# Side-chain replacements in an antibody Fv modelled against an anti-anti-sigma factor

## The starting design

The target was an anti-anti-sigma factor from Thermomonospora, and the binder an antibody Fv, numbered sequentially along each chain.

Target sequence: MSELPDFDDGSLRIERTVRPFGLSLAGEIDDLTYPALVSALDRLAAEPEYGDLHLDLSRVGFCDLAGLRAMVGLAERLEAGRRVVLHAPAPPLRTVLHVVGWDDVRGLVVEG

Starting design: VH: QVQLQQSGPELVKPGASVKISCKASGYTFTNGQISWVKQRPGEGPEWIGRIFPWNGNTSSTGKFKDKATLTADKSSNTAYIHLSSLTSEDSAVYFCARDSSSSGFGYWGQGTTLTVSS VL: DIQMTQSPASLSASVGEAVTITCRLSENTGNLVAWYQQKQGKSPQLLVYRASRLAEGVPSRFSGSGSGTQFSLKINSLQPEDFGTYYCQHYDLDSSTFGGGTKLEIK

Predicted complex (target, then binder):
């Protein structure tokens, strides 16, 4: 099924995915694209879905601390038993998650 | 400070292959992508493609799909372009650049001159 | 694919004058347009990104503007070191395309 992306300004592209349920992110998450990220995360969380939320970061070339915090915040507000799964974040993002202790947040999983 | 240091000039025969290197320093190599650009004498730059060093994913134009292969070695902080089946059309200066979909190409290598002659 | 038409192809001006270089895109792709200066034998150097944002260290006499399909680079109070070739670029997360260039010569 072909759908239009949730957001695409050429610098950041956000696409809804079905298998797994979540978002695919490509490009750069910074102060200019942060509002689009938050809007997409809020829309994803509002979907009538019971499973985990999957965020594919394999094509994210840059993500600032505020963007990373927004994804962690999504995990913190999910119902018990649901998780946010971050797929394939670049090594600097994994390091930040570890250093600030966000990889221990209930409901957050980092894979890949 | 960010630096991209390319390998030296190449003089090769038609039909051969060449591998040009781009060694990055002054930033975390896996934080951001590297683009490759071709520039023939008297012409404007022409984008070849880009690589994401942390996972090796690439994209390129169809024109270069069968000509150029982009790779990266995280252990040496080095990106490579491999050019195959060389012809005189491939004679050019080849640049690597640290690219950003937000802020363009802020840092460039010094360029590598490739001369293909019989 | 996005086509970029840069004009003029060459330009001569005196020190202290203002010059404007234009770049026209075949379609509206937002404001992801950059401008570069290239001296002979050197790599390009970024001047402007996102149409109007000045890169770090670039003198304020350079400015970019435009939207839609028409973009411009202006150099106020031209200096001797400004001679060289200028290129526009459309860039995004998928691809990049450069204009054909404008050679700027100082009288």
């Amino acid at each position: 099924m072909s759908e239009l992306p949730d957001f695409d300004d050429g610098s950041l592209r956000i696409e809804r995915t079905v298998r797994p349920f979540g978002l695919s992110l490509a490009g750069e998450i910074d102060d200019l694209t942060y509002p689009a990220l938050v809007s997409a995360l809020d829309r994803l969380a509002a979907e009538p879905e019971y499973g985990d939320l999957h965020l594919d970061l394999s094509r994210v070339g840059f993500c600032d601390l505020a963007g990373l915090r927004a994804m962690v915040g999504l995990a913190e507000r999910l119902e018990a038993g649901r998780r946010v799964v971050l797929h394939a974040p670049a090594p600097p993002l994994r390091t930040v998650l570890h250093v600030v202790g966000w990889d221990d947040v209930r409901g957050l999983v980092v894979e890949g | 400070q960010v630096q991209l240091q390319q390998s030296g000039p190449e003089l090769v025969k038609p039909g051969a292959s060449v591998k040009i290197s781009c060694k990055a320093s002054g930033y975390t190599f896996t934080n951001g992508q590297i683009s490759w650009v071709k520039q023939r004498p008297g012409e404007g730059p022409e984008w070849i493609g880009r690589i994401f060093p942390w996972n090796g994913n690439t994209s390129s134009t169809g024109k270069f799909k069968d000509k150029a292969t982009l790779t990266a070695d995280k252990s040496s902080n080095t990106a490579y372009i491999h050019l195959s089946s060389l012809t005189s059309e491939d004679s050019a200066v080849y640049f690597c650049a640290r690219d950003s979909s937000s802020s363009g190409f802020g840092y460039w290598g010094q360029g590598t001159t490739l001369t293909v002659s019989s | 694919d996005i086509q970029m038409t840069q004009s003029p192809a060459s330009l001569s001006a005196s020190v202290g004058e203002a010059v404007t270089i234009t770049c026209r895109l075949s379609e509206n792709t937002g404001n992801l347009v950059a401008w570069y200066q290239q001296k002979q034998g050197k790599s390009p150097q970024l001047l402007v990104y996102r149409a109007s944002r000045l890169a770090e260290g670039v003198p304020s006499r350079f400015s970019g503007s435009g939207s839609g399909t028409q973009f411009s680079l202006k150099i106020n109070s031209l200096q001797p070191e400004d001679f060289g070739t200028y290129y526009c670029q459309h860039y995004d997360l998928d691809s990049s395309t450069f204009g054909g260039g404008t050679k700027l010569e100082i009288k």

Structures and binding effects alike were computed rather than measured, so even plausible ones remain predictions.

Heavy CDR-H1 and CDR-H2 covered the target's Ser58–Gly61 loop and helical Pro91 and Pro92. CDR-H3 hydrogen-bonded to target Ser11, Glu28 and Asp30, while the light chain reached target Gly10, Arg13 and Leu32. Each step modified the template, meaning the best design so far.

## CDR-H1 and the light-chain loops

In step 1, heavy N31H ranked worse than the template. The original asparagine had rested against target Pro92. With the bulkier histidine, no reliable binding pose emerged, leaving the cause uncertain.

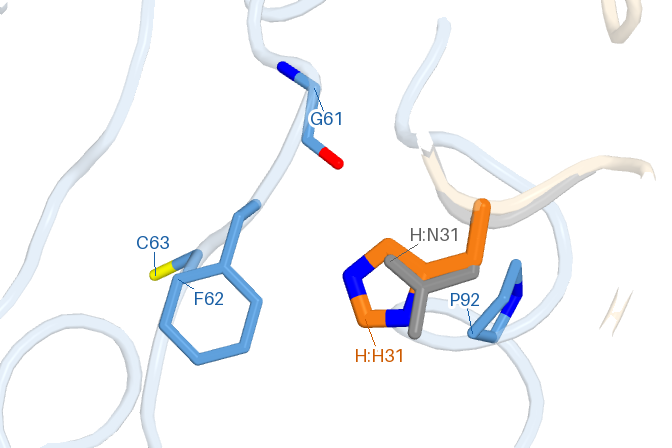
Heavy N31H near target Phe62 and Pro92, with the old side chain gray, the new one orange and target residues blue. Each close-up shows one of several predicted models, with close polar atoms joined by dashes; a bond that most other predictions lack is treated as absent in the text.

Light R50L+D92P+D94E, in step 2, underperformed badly in silico. Light Arg50 had touched target Leu32, light Asp92 had met target Gly10, and light Asp94 had formed a salt bridge with target Arg13. The variant could not be placed with confidence, and no single replacement could be blamed.

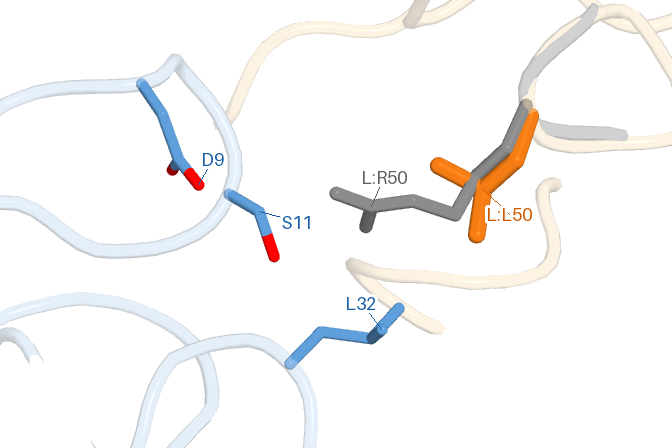
Light R50L, overlaid on the earlier pose, near target Asp9, Ser11 and Leu32.

## CDR-H3 and its neighbours

With heavy S101G in step 3, computed binding fell sharply. The serine had lain against target Ser11 and hydrogen-bonded to its backbone. Glycine removes the side chain and adds flexibility, either of which might explain the uncertain pose.

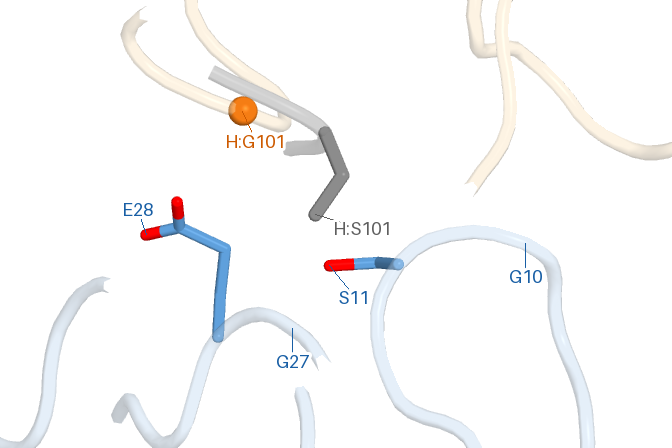
Heavy S101G near target Ser11, Gly27 and Glu28.

Step 4, heavy D99N, was predicted to be very harmful. The aspartate had only grazed target Glu28, so direct contacts did not explain why the variant lacked a dependable pose. Its charge may have helped organize CDR-H3.

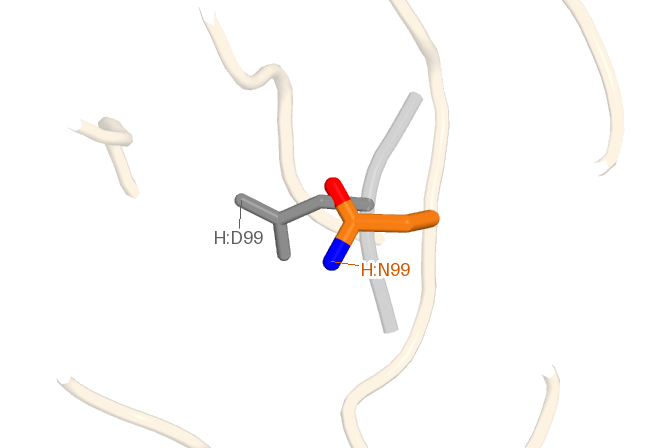
Heavy D99N, with no target residue close enough to be drawn.

Heavy D99F + light D92N+D94E ranked far worse in step 5. The set put an aromatic ring in CDR-H3, removed a charge beside target Gly10 and lengthened the partner of target Arg13. No trustworthy pose was available to separate these effects.

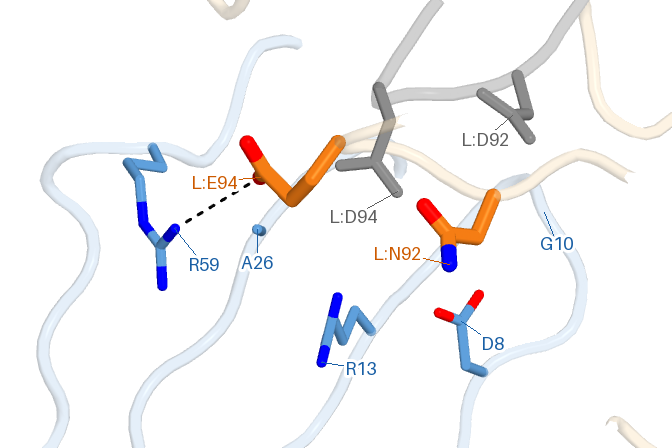
Light D92N+D94E near target Gly10 and Arg13.

## The heavy-chain loops

Heavy T30L, step 6, was predicted to be harmless but brought no gain. Leucine touched target Pro91 as threonine had, suggesting room for either beside this nonpolar ring. The template was unchanged.

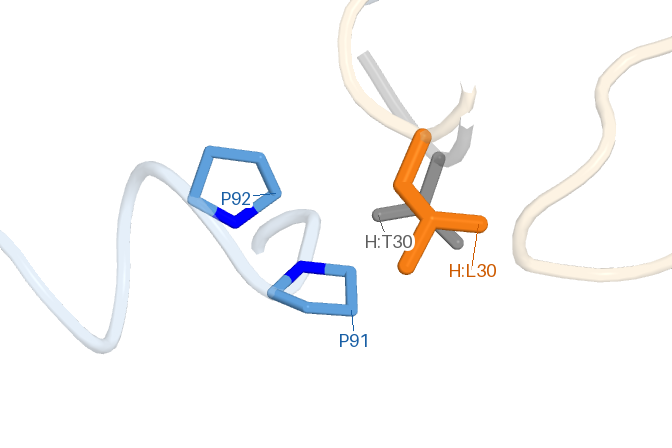
Heavy T30L beside target Pro91 and Pro92.

In step 7, heavy F52V+S102T far outperformed the template in silico and replaced it. Heavy Val52 gave up the phenylalanine's contact with target Arg59. Heavy Thr102 kept the serine's hydrogen bond to target Asp30 and traded contact with target Glu28 for packing against Ser11, Asp30 and Leu32. Heavy Asn31 also reached target Phe62 and the Cys63 backbone. Threonine's added methyl may have improved the fit, but neither replacement was tested alone.

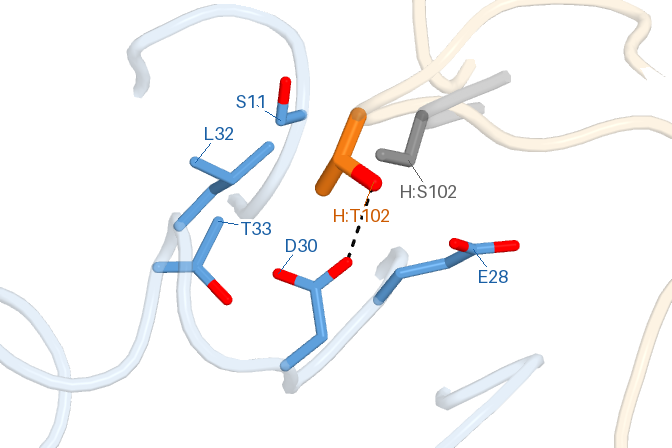
Heavy S102T among target Ser11, Glu28, Asp30 and Leu32.

## The target's Gly10–Arg13 segment

The modelled interface deteriorated greatly with light L93F+D94P in step 8. Light Leu93 had nestled against target Gly10–Arg13 and Gly27, with a backbone hydrogen bond to Gly10. Phenylalanine may have crowded this site, and proline could not keep the salt bridge from light Asp94 to target Arg13. No credible pose was found.

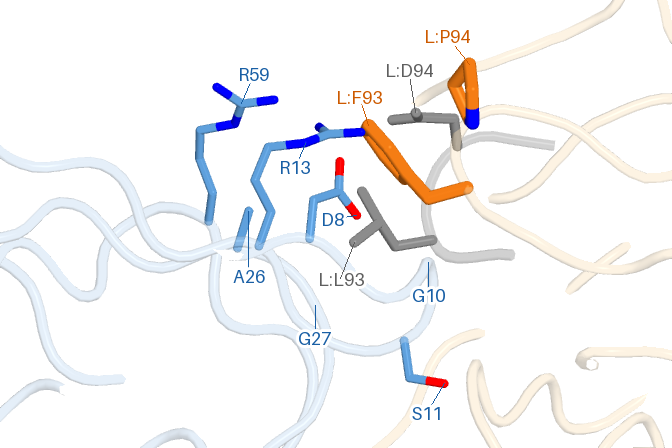
Light L93F+D94P, overlaid on the earlier pose, near target Gly10, Arg13 and Gly27.

Step 9, heavy S101P, ranked far worse. Proline lacks both the hydroxyl and the backbone NH that serine could offer target Ser11. This may have mattered on this template, although the pose was too uncertain to tell.

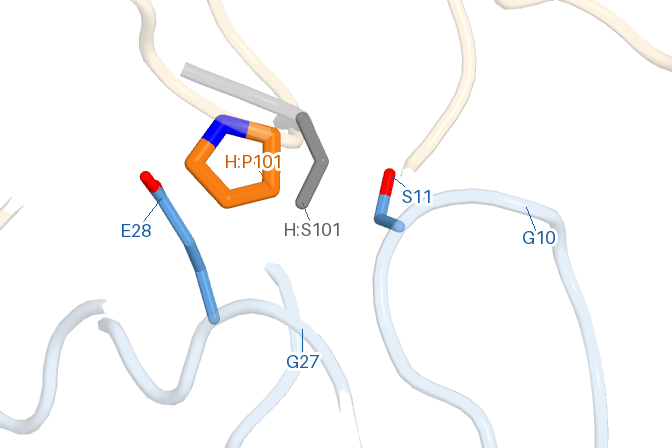
Heavy S101P, overlaid on the earlier pose, near target Ser11 and Glu28.

Computed binding also dropped steeply with light D92Q in step 10. The longer, neutral glutamine still touched target Gly10, but heavy Gln33 lost contact with target Gly61, and light Leu93 with target Ser11. These modest shifts did not fully account for the drop.

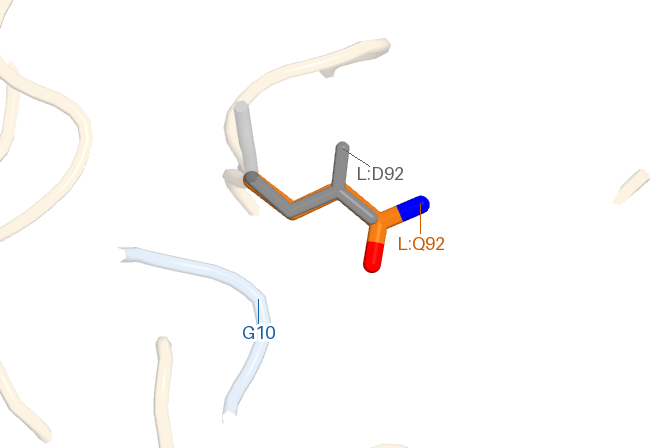
Light D92Q beside target Gly10.

## Around target Glu28 and Phe62

Heavy T30L+G32R+S101P, in step 11, was predicted to be helpful and became the template. Heavy Leu30 spanned target Pro91 and Pro92, where threonine had by then touched only Pro92. Heavy Arg32 exchanged glycine's backbone bond to target Gly61 for a salt bridge with Glu28 and contact with Phe62. Heavy Pro101 kept a backbone bond to target Ser11 and extended its packing to Gly27 and Glu28. Heavy Asn31 moved its hydrogen bond from target Cys63 to the Phe62 backbone.

Since T30L alone had been neutral and S101P alone very harmful in the predictions, the new charge pair may have made proline acceptable. However, G32R was never isolated.

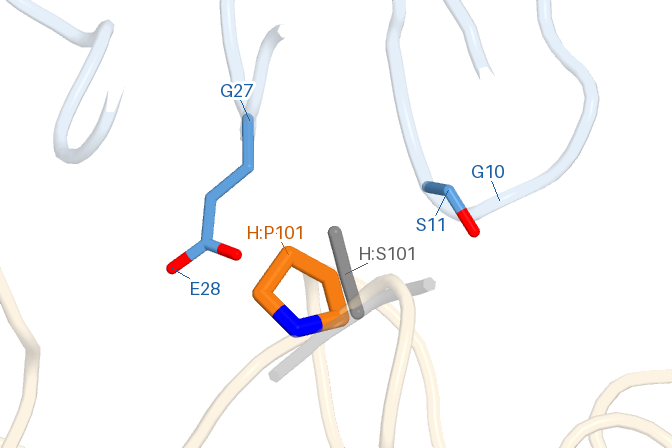
Heavy S101P near target Ser11, Gly27 and Glu28.

On this template, heavy N31H underperformed severely in silico in step 12. Histidine still touched target Phe62 but lost the asparagine's backbone bond to it and the contact with target Pro92. The ring may have been awkward to accommodate between them.

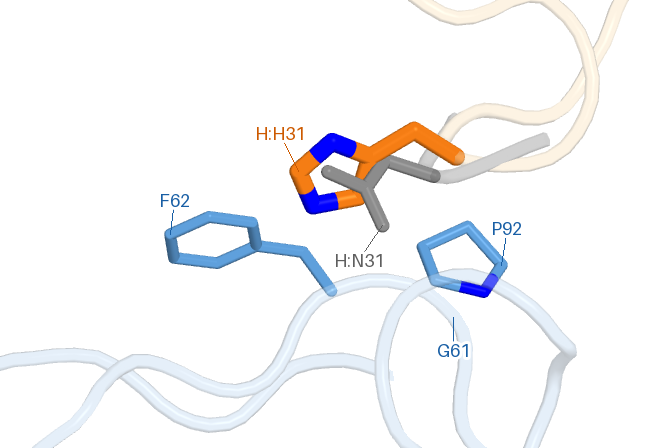
Heavy N31H near target Gly61, Phe62 and Pro92.

Step 13, heavy S100H, was predicted to do major harm. The serine had hydrogen-bonded to target Glu28, whereas the histidine variant had no convincing pose. A small hydroxyl probably suited this carboxylate better than a bulky ring.

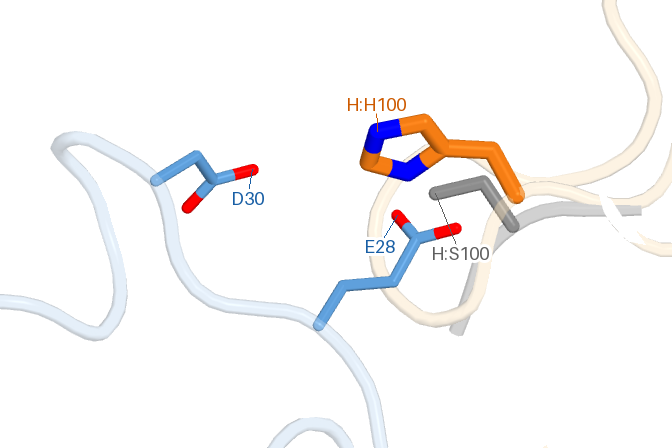
Heavy S100H, overlaid on the earlier pose, near target Glu28 and Asp30.

## CDR-L1 and CDR-H1

Computed binding went up with light L32T in step 14, and it was carried forward. Threonine touched target Gly10 as leucine had. Light Leu93 gained target Ala26 but lost its packing and backbone bond with Gly10, and light Arg50 left target Leu32. The contacts did not clearly explain the gain, though a smaller, polar residue may suit this acidic loop.

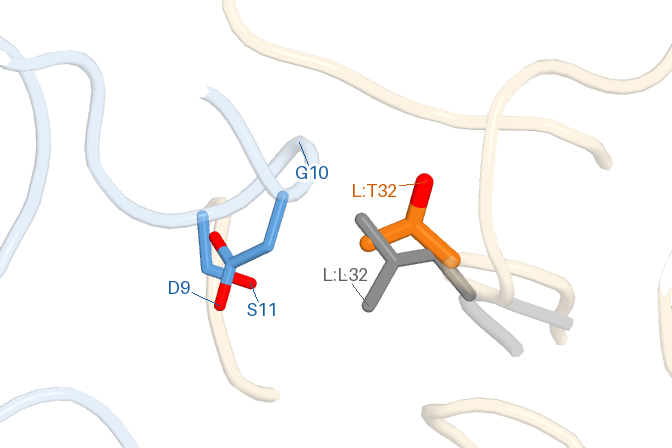
Light L32T near target Asp9, Gly10 and Ser11.

Heavy N31H + light G30Y ranked worse in step 15. This time histidine preserved the asparagine's contacts with target Phe62 and Pro92, including the backbone bond. Where light Gly30 had made no lasting contact, tyrosine lay along target Asp8–Gly10 and hydrogen-bonded to Asp8. The contacts thus did not explain the decline, although histidine's earlier results made it the likelier cause.

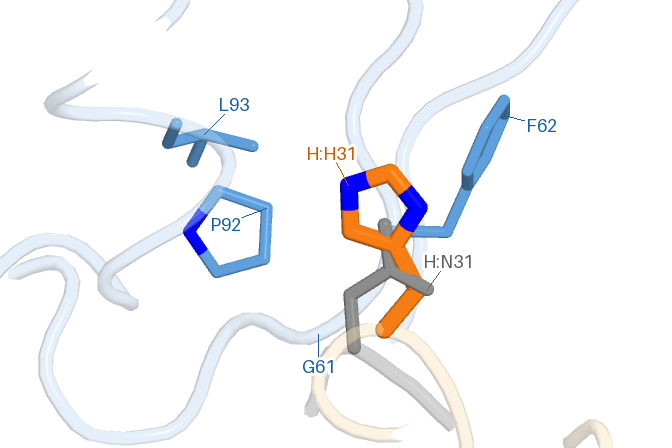
Heavy N31H near target Gly61, Phe62 and Pro92.

In step 16, heavy T28V + light Y49L left computed binding about level and was not retained. Valine met target Pro92 just as the similarly shaped threonine had. Light Tyr49, a framework residue, had only brushed target Leu32, and leucine made no persistent contact.

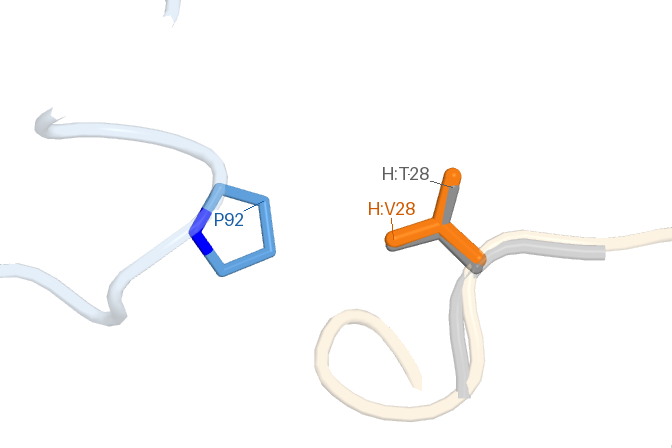
Heavy T28V beside target Pro92.

## The partners of target Glu28, Phe62 and Arg13

The modelled interface deteriorated markedly with heavy N31S+S100I + light D94E in step 17. The original residues had engaged target Phe62 and Pro92, Glu28, and Arg13, respectively. Isoleucine cannot reproduce serine's side-chain hydrogen bond, but without a reliable pose the loss could not be apportioned.

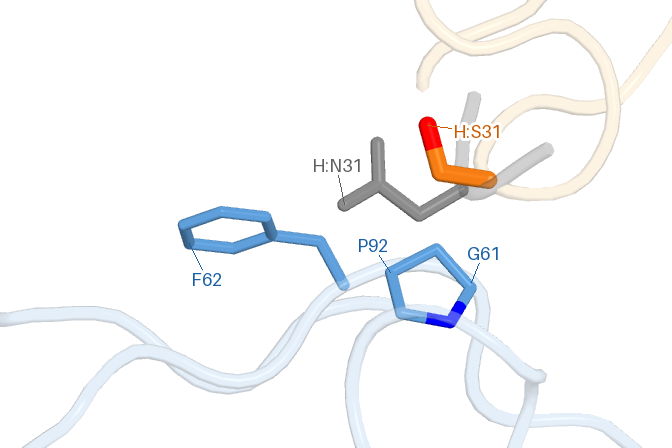
Heavy N31S near target Phe62 and Pro92.

Step 18, heavy S100K+P101H + light R53M, ranked far worse. Despite its positive charge, heavy Lys100 merely touched target Glu28, losing the serine's hydrogen bond. Heavy His101 made backbone bonds to target Ser11 and Glu28 but lacked proline's contact with Gly27, and light Met53 lost arginine's contact with target Leu32. Heavy Thr28 also left target Pro92, and heavy Asn31 left Phe62, suggesting that the larger CDR-H3 residues had shifted the fit.

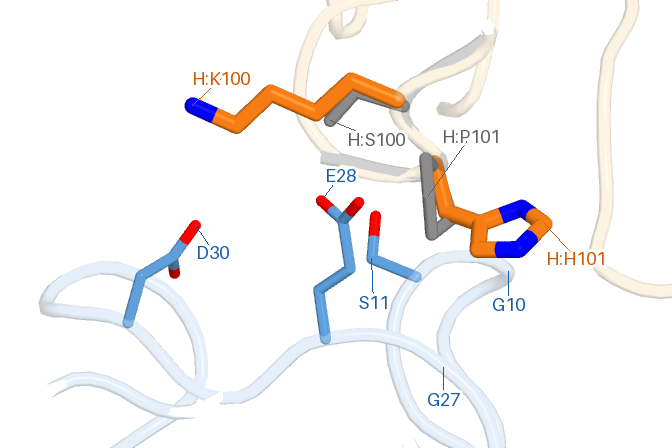
Heavy S100K+P101H near target Ser11, Glu28 and Asp30.

## The resulting design

The best design came from step 14 and carried heavy T30L+G32R+F52V+S101P+S102T + light L32T. It ranked far better than the start, with a confidently predicted interface.

Final design: VH: QVQLQQSGPELVKPGASVKISCKASGYTFLNRQISWVKQRPGEGPEWIGRIVPWNGNTSSTGKFKDKATLTADKSSNTAYIHLSSLTSEDSAVYFCARDSPTSGFGYWGQGTTLTVSS VL: DIQMTQSPASLSASVGEAVTITCRLSENTGNTVAWYQQKQGKSPQLLVYRASRLAEGVPSRFSGSGSGTQFSLKINSLQPEDFGTYYCQHYDLDSSTFGGGTKLEIK

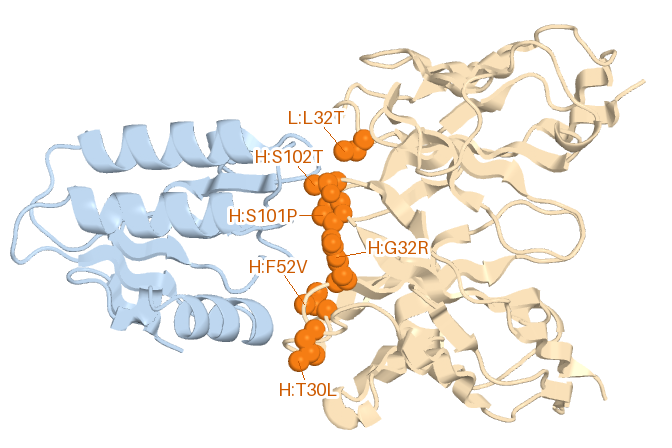
The whole final complex, with the target pale blue, the binder pale orange and side chains differing from the start as orange spheres.

## What the target wants from a binder

The predictions favored compact CDR-H3 residues against the target's acidic loop: heavy Ser100 and Thr102 hydrogen-bonding to Glu28, Thr102 also to Asp30, and heavy Arg32 supplying a countercharge. Heavy Pro101 fitted against target Ser11 only in the combination that included Arg32.

Beside target Pro91 and Pro92, threonine or an aliphatic residue served at heavy 28 and 30, while asparagine was preferred at heavy 31. Heavy Trp54 and Asn55, never varied, held the target's Ser58–Gly61 loop. On the light chain, the favored arrangement placed Thr32 and Asp92 against target Gly10, Leu93 against target Leu12, Arg13 and Ala26, and Arg50 and Asp94 in salt bridges with target Asp9 and Arg13, respectively.

The predictions argued against histidine at heavy 31, larger residues at heavy 100, glycine at heavy 101, and replacing heavy Asp99 or light Asp92. Every variant altering light Asp94 also ranked far worse, though always alongside other replacements.